A lone histidine sits on a helix of the target, the Pseudomonadota chaperone NapD, among leucines that offer a hydrophobic surface to a binder. The binder here is a nanobody. None of its variants has been made or assayed, so every structure and binding effect is a computed prediction.

Target sequence: MNITGVLVRALPARFPEALAALRNIAGVEIHAAEEDGGRIVLTLEDGAGYSVEDSLLKVHLIDCISDAALVYQYSDENLMKEMTA

Starting nanobody: QVQLQESGGGLVQAGGSLRLSCAASGRTFDIIIMGWFRQAPGKEREFVAAVLWSGGSTYNADSVKGRFTISRDNAKNTVSLQMNSLKPEDTAVYYCAAKLRGSVSRPGAWYWGQGTQVTVSS

Structure prediction before any mutation:
Amino acid sequence: MNITGVLVRALPARFPEALAALRNIAGVEIHAAEEDGGRIVLTLEDGAGYSVEDSLLKVHLIDCISDAALVYQYSDENLMKEMTA
Amino acid sequence: QVQLQESGGGLVQAGGSLRLSCAASGRTFDIIIMGWFRQAPGKEREFVAAVLWSGGSTYNADSVKGRFTISRDNAKNTVSLQMNSLKPEDTAVYYCAAKLRGSVSRPGAWYWGQGTQVTVSS
Repeated sequence: MNITGVLVRALPARFPEALAALRNIAGVEIHAAEEDGGRIVLTLEDGAGYSVEDSLLKVHLIDCISDAALVYQYSDENLMKEMTA
Repeated sequence: QVQLQESGGGLVQAGGSLRLSCAASGRTFDIIIMGWFRQAPGKEREFVAAVLWSGGSTYNADSVKGRFTISRDNAKNTVSLQMNSLKPEDTAVYYCAAKLRGSVSRPGAWYWGQGTQVTVSS
């Protein structure tokens, strides 16, 4: 199982819409949100019937999200790496 | 800019199959997603299927699950939609669409092809 940290950029004028859409995606957990800069830090995790890649595709399909960059990953083989923000 | 060219549309009887193709040119190195939307007369354009360009994960609308398969060919910058078990309700103009990275002021913008007509007769 993998946990992937993602820095999402959303249009600040539609920030509440972006948060709502992200919360509807299975396996997404929001850890931080900074509205003025349009930045959201979240994790994606594999689950029953969905993968990190499936969820990443859904994140990109949200209208008001301009970018989603992988900034962090965790696996059983490695110690957890800190995210750069 | 990216340019999208659809092909493969046409007339087919219910239960039949068609394969749509879309070739991308221009700024293809920025493609994040390619996919297909469709618009029937008097209806809003609706999502059909998409593929994540790196890695290849796909997502289909519920109305076409099990019948349509999206696939990609990164070497040719082409996305295809295999449409099986076609129904009259699938009649629409089908649009190829792409999202590119690097849009700063208009997030979520799709680039569109000109569309190809698919007509399914009973």

Numbering runs sequentially along each chain and follows no antibody scheme. The histidine, His60, meets the nanobody's Ile32, Ile33 and Lys99. On the same target helix, Leu57 and Leu61 are hydrophobic, while Glu53 and Asp54 form an acidic end. Each candidate is compared with the parent sequence, the best design so far, and its mutations are carried forward only if it replaces that parent.

The first candidate, A50L/G55L/P107L, is predicted to diminish binding. In the parent sequence, Ala50 and Gly55 of CDR2 only graze the target helix, while Pro107 of CDR3 rests against NapD's Leu11, Cys64 and Ser66. Three leucines may crowd the interface, but the candidate has no reliable pose that could show where.

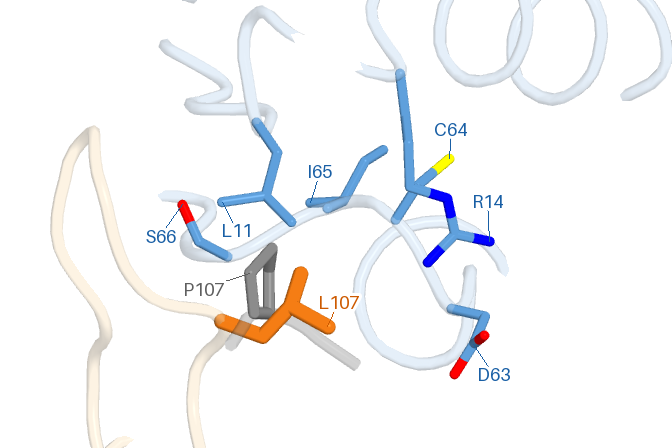
P107L beside target Leu11, Cys64 and Ser66, with the old side chain gray, the new one orange and target residues blue. Dashes in these pictures mark polar contacts in a single prediction; the text counts only contacts that most of the models share.

S57T, in CDR2, makes the nanobody less likely to bind, by the model. Ser57 lies against the target's Glu53 and hydrogen-bonds to its Asp54. Threonine keeps the hydroxyl and adds a methyl branch, but its placement is uncertain, so the contacts leave this loss unexplained.

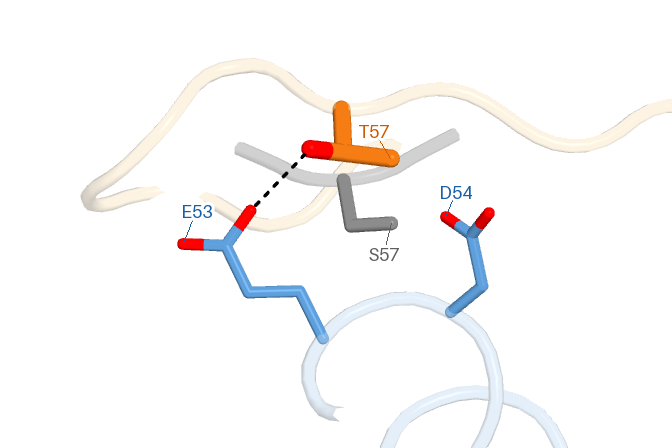
S57T with target Glu53 and Asp54.

For S57K/S105V/P107I, the prediction is diminished binding. Lysine might seem a match for NapD's acidic pair, but it replaces the short hydroxyl side chain that bonds to Asp54. In CDR3, Ser105 has no steady contact to lose, whereas Pro107 supplies both packing and a rigid ring. With no dependable pose, the three effects cannot be separated.

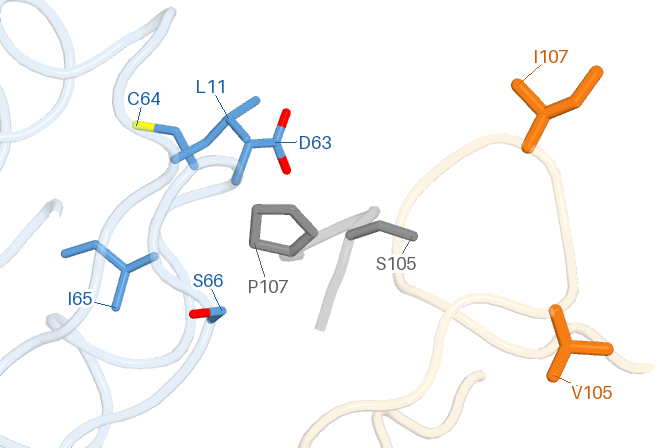
P107I and S105V overlaid on the parent's pose, near target Leu11, Cys64 and Ser66.

I33V, in CDR1, is predicted to boost binding greatly. Ile33 touches the target's Leu57, His60 and Leu61; valine, one carbon smaller, keeps Leu57 and His60 but releases Leu61. The nanobody's Ala50 and Tyr59 now pick up that leucine, and its Leu52 reaches target Glu53, although Pro107 leaves target Leu11. Trimming this central side chain plausibly lets CDR2 settle closer to the helix. This candidate becomes the parent sequence.

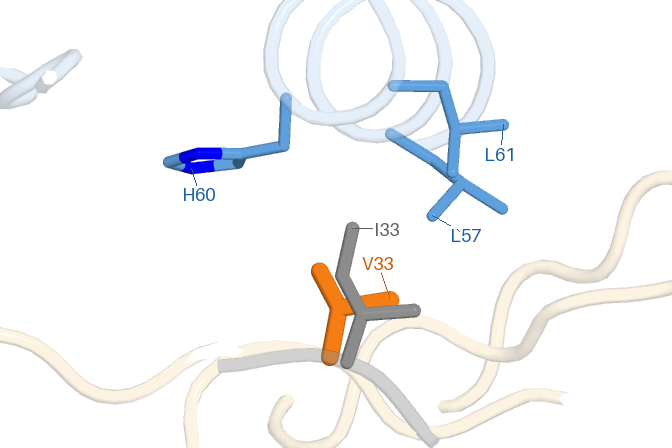
I33V against target Leu57, His60 and Leu61.

With I32L/A50Q/G56R, binding is far less likely, by the model. The parent's Ile32 leans on target His60, its Ala50 sits against target Leu61, and its Gly56 has no steady partner. A long, polar glutamine may fit poorly where a methyl group meets a leucine, but no trustworthy pose emerges, and the other mutations could matter as much.

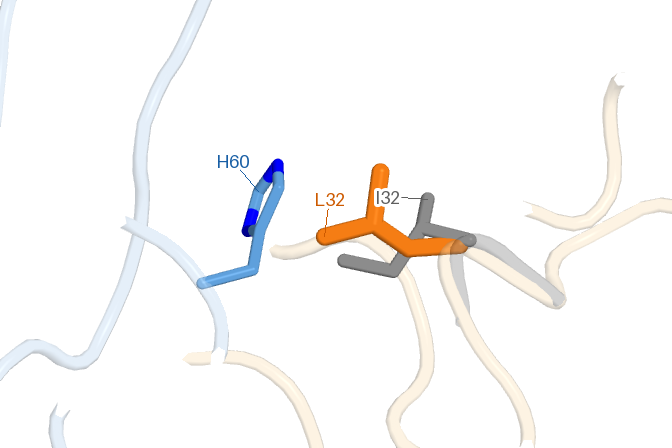
I32L overlaid on the parent's pose beside target His60.

G108L, in CDR3, is predicted to diminish binding. Gly108 now only brushes NapD's Ile65 and Ser66, and the leucine lies against its Asp63 instead. A hydrocarbon is a poor partner for a carboxylate, and the loop may also miss the backbone freedom of glycine.

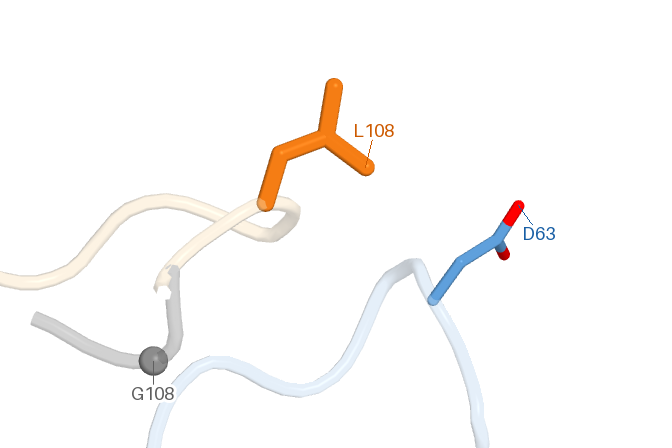
G108L beside target Asp63, with the parent overlaid on the candidate's pose.

The combination L52F/S57I/P107L is predicted to diminish binding sharply. In the parent sequence, Leu52 covers target Glu53 and Leu57, Ser57 bonds to target Asp54, and Pro107 skims target Ser66. Isoleucine's side chain cannot make that hydrogen bond, and phenylalanine may be too broad for the space along the helix. Both are inferences, since the candidate cannot be placed with confidence.

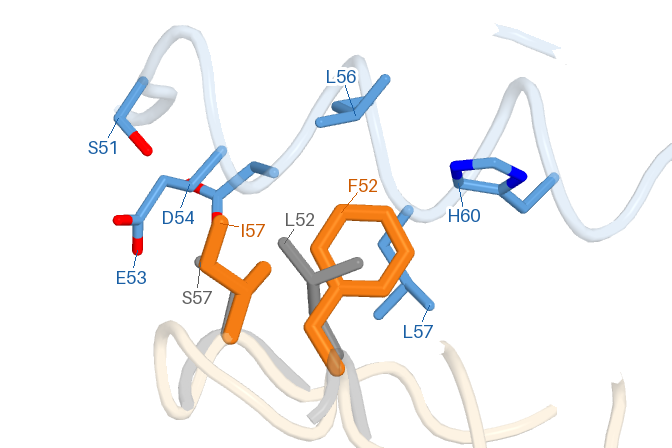
L52F and S57I overlaid on the parent's pose, near target Glu53, Asp54, Leu57 and His60.

By the model, S57M alone is much less likely to bind. A small hydrogen-bond donor beside NapD's Glu53 and Asp54 gives way to a long, nonpolar chain. No clear pose results, but the chemistry suggests that methionine leaves the aspartate without its partner while adding bulk beside two charges.

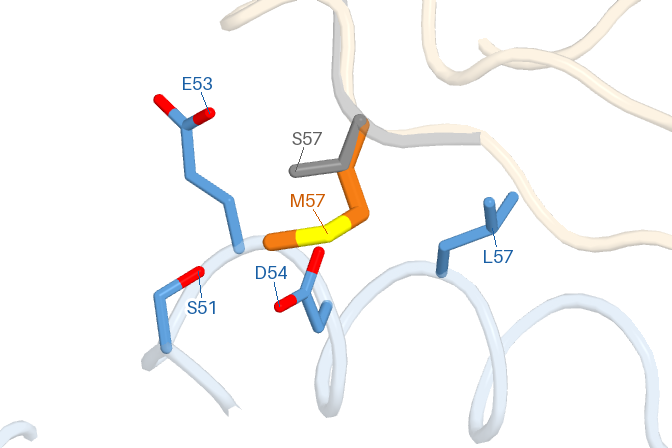
S57M overlaid on the parent's pose, near target Ser51, Glu53, Asp54 and Leu57.

I32W/L52T/G108I changes all three CDRs and is predicted to diminish binding greatly. Tryptophan puts a large ring where isoleucine meets target His60, threonine offers less hydrophobic surface to target Leu57, and isoleucine restricts a flexible point in CDR3. Any of these could contribute, and the new contacts are too uncertain to read.

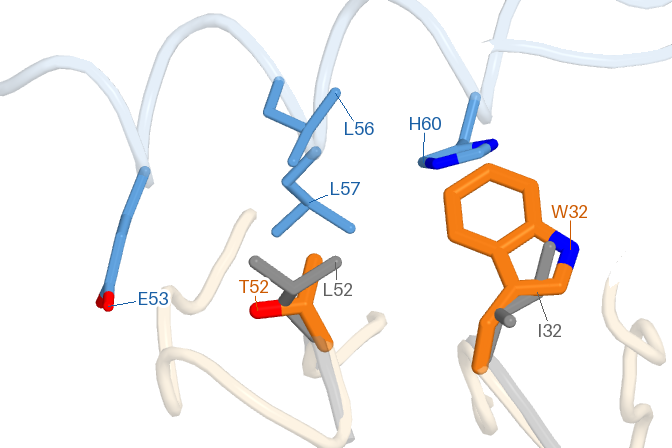
I32W and L52T overlaid on the parent's pose, with target Glu53, Leu56, Leu57 and His60.

The candidate S57N/Y59W/G108Q is less likely to bind, by the model. Asn57 preserves the hydrogen bond to target Asp54. Trp59 keeps target Lys58 but trades Leu61 for Leu57, and Gln108 bonds to the target's Ser66 backbone and to its Asp67. New hydrogen bonds thus do not guarantee a better prediction. Reduced cover of Leu61 may count against this candidate, though the contacts do not settle the cause.

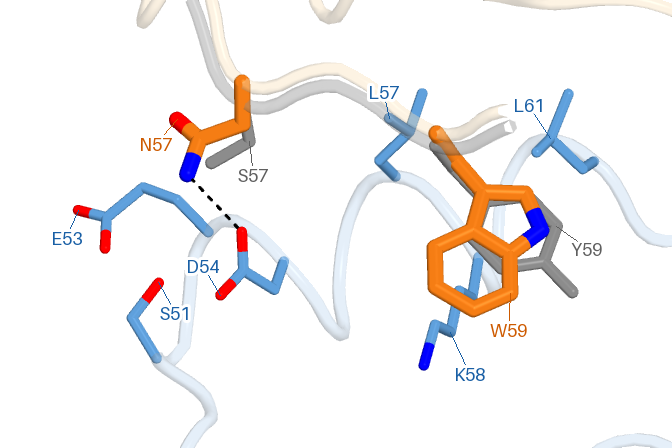
S57N and Y59W along target Glu53, Asp54, Leu57, Lys58 and Leu61.

G55D/Y59S/G108I is predicted to diminish binding by a wide margin. Aspartate brings a negative charge close to the target's Glu53, serine removes the ring that lies across its Lys58 and Leu61, and the nanobody again loses Gly108. Repulsion and lost packing are reasonable suspects, with no reliable pose to check them against.

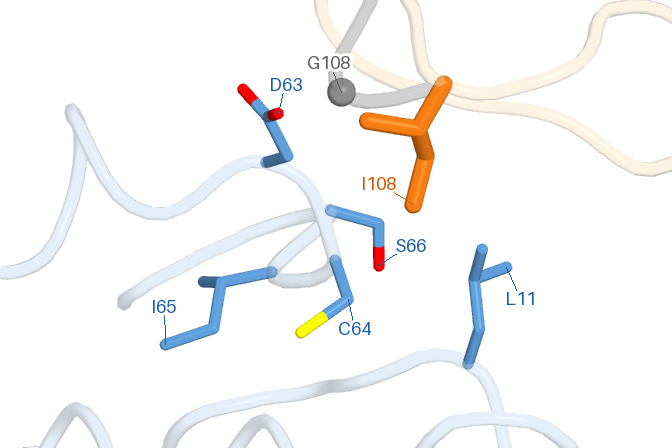
G108I near target Leu11, Asp63, Cys64, Ile65 and Ser66.

The single mutation G55S leaves the nanobody far less likely to bind, by the model. Serine grazes target Glu53 just as glycine does. Elsewhere, Leu52 gains target Leu56 and Pro107 regains target Leu11, while Ala50 loses target Leu61. These shifts hardly explain so large an effect; CDR2 may depend on a backbone shape that glycine adopts most easily.

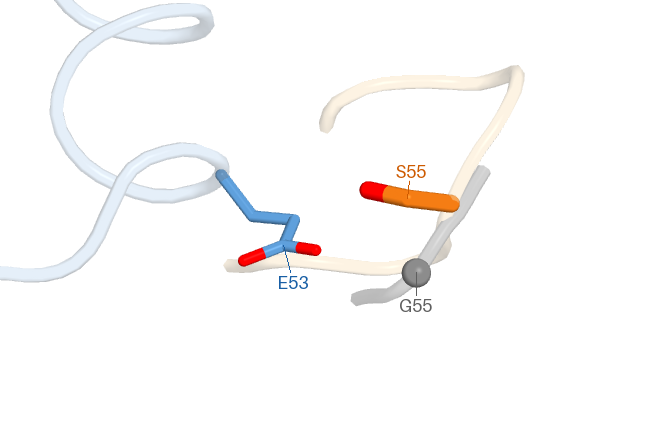
G55S next to target Glu53.

S57G is predicted to diminish binding. Without a side chain, the position loses its hydrogen bond to target Asp54 and makes only glancing contact with the helix. The backbone of the nanobody's Thr58 bonds to Asp54 instead, and Leu52 moves from target Glu53 to Leu56, apparently without making up the difference.

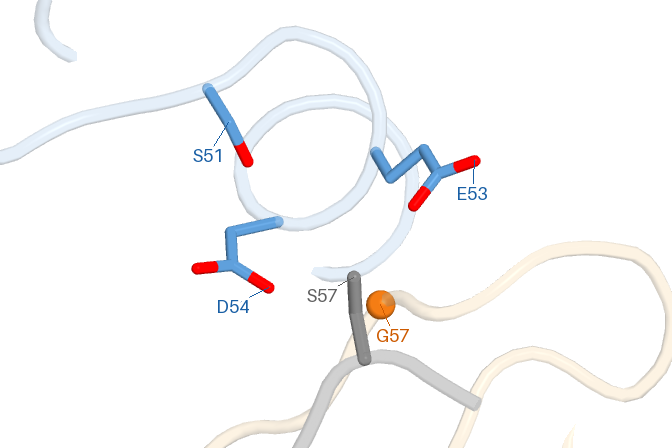
S57G with target Ser51, Glu53 and Asp54.

I32V/S57T/S103L is more likely to bind, by the model. Val32 stays on target His60, and Thr57 keeps the bond to target Asp54 while touching Glu53 and now Leu57. Where Ser103 has no steady contact, Leu103 forms a backbone hydrogen bond with target Arg9. In addition, the nanobody's Lys99 now presses against and bonds to His60 itself, and its Leu52 reaches target Leu56.

No single mutation can take the credit. S57T alone is unfavorable in the starting sequence, so its effect may depend on the surrounding residues, or the other two mutations may outweigh it. All three pass into the parent sequence.

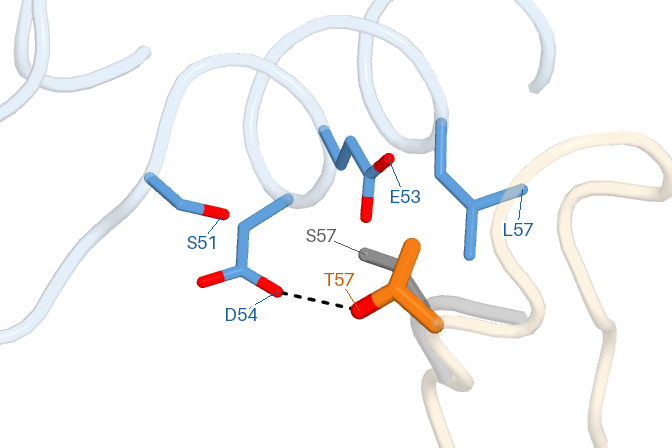
S57T among target Ser51, Glu53, Asp54 and Leu57.

V104Y, in CDR3, is predicted to diminish binding. Val104 makes a backbone hydrogen bond with target Arg9, whereas tyrosine finds no lasting contact. The pose shifts: Pro107 meets target Leu11, but Lys99 loses its packing and bond on target His60, along with its bond to the backbone of target Ser66. The larger ring seems to disturb how the whole loop sits.

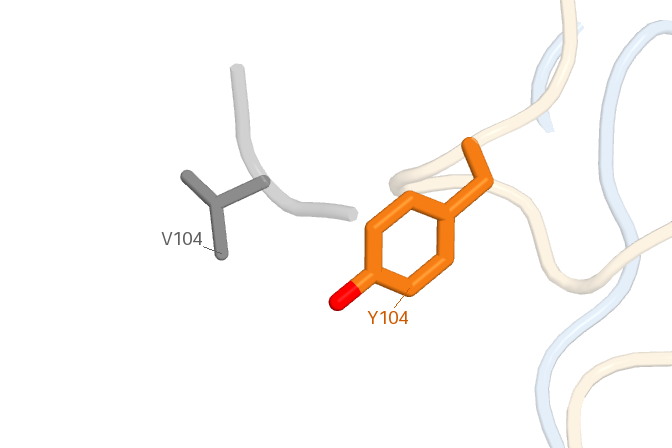
V104Y with the parent overlaid on the candidate's pose and no target residue close enough to draw.

With G55Q/Y59N/S105E, the model finds binding less likely. Gln55 makes fuller contact with target Glu53 than glycine does, Asn59 keeps target Leu57 and Leu61 but loses Lys58, and Glu105, like serine, has no steady partner. CDR3 also loses hydrogen bonds, from Lys99 to target His60 and Ser66 and from Gly108 to target Asp67. Those losses may explain the result, but cannot be traced to one mutation.

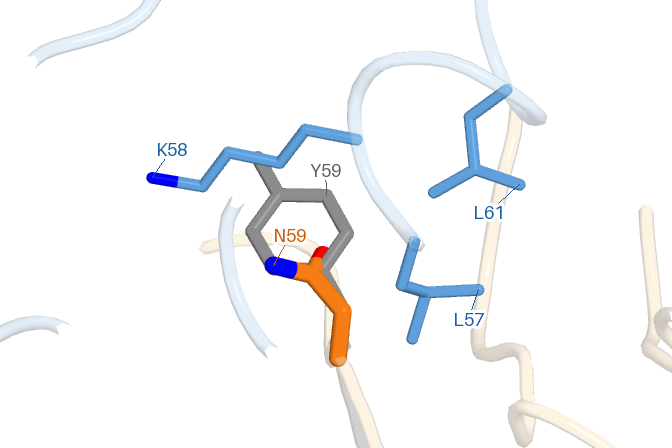
Y59N facing target Leu57, Lys58 and Leu61.

A109G, in CDR3, is predicted to diminish binding. Alanine and glycine both merely brush target Ser66, yet the same hydrogen bonds from the nanobody's Lys99 and Gly108 disappear. The methyl group probably helps hold the loop in a shape that lets these residues reach NapD.

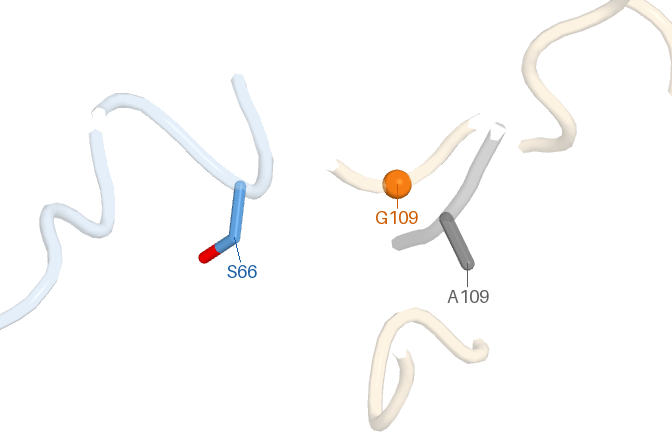
A109G beside target Ser66.

The best design overall carries I32V/I33V/S57T/S103L. By the model, it is far more likely to bind than the starting nanobody, and its interface is predicted with moderate confidence.

Final nanobody: QVQLQESGGGLVQAGGSLRLSCAASGRTFDIVVMGWFRQAPGKEREFVAAVLWSGGTTYNADSVKGRFTISRDNAKNTVSLQMNSLKPEDTAVYYCAAKLRGLVSRPGAWYWGQGTQVTVSS

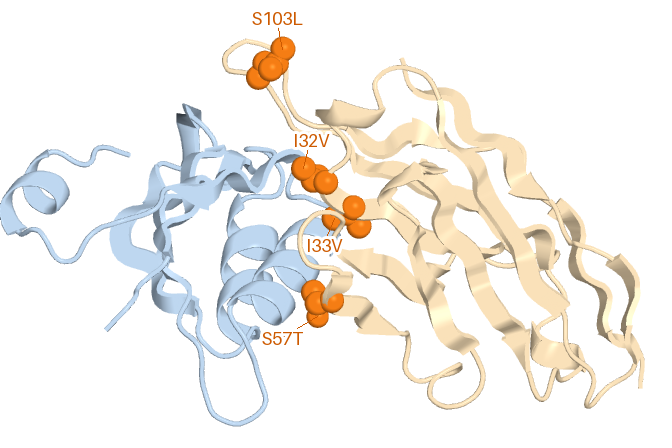
The whole final complex, with NapD pale blue, the nanobody pale orange and the side chains of I32V/I33V/S57T/S103L as orange spheres.

Against this target, the predictions favor compact hydrophobic side chains over NapD's Leu57, His60 and Leu61. Valine at nanobody position 33 has the clearest support, with Val32, Ala50 and Leu52 around it and the aromatic Phe47, Tyr59 and Trp110 covering target Leu61. At position 57 they favor a small hydroxyl side chain that bonds to target Asp54, serine or threonine depending on context. In CDR3 they favor Lys99 bonding to target His60 and the nearby backbone, together with backbone hydrogen bonds from positions 103 and 104 to target Arg9 and from Gly102 and Gly108 to target Asp67.

The predictions disfavor replacing the nanobody's Gly55 or Gly108, putting a long nonpolar chain or glycine at 57, adding a tyrosine ring at 104, and removing the methyl group at 109. Extra bulk at 32, 50 or 52 and replacements for Tyr59 or Pro107 also look unpromising, though that evidence comes only from combined mutations.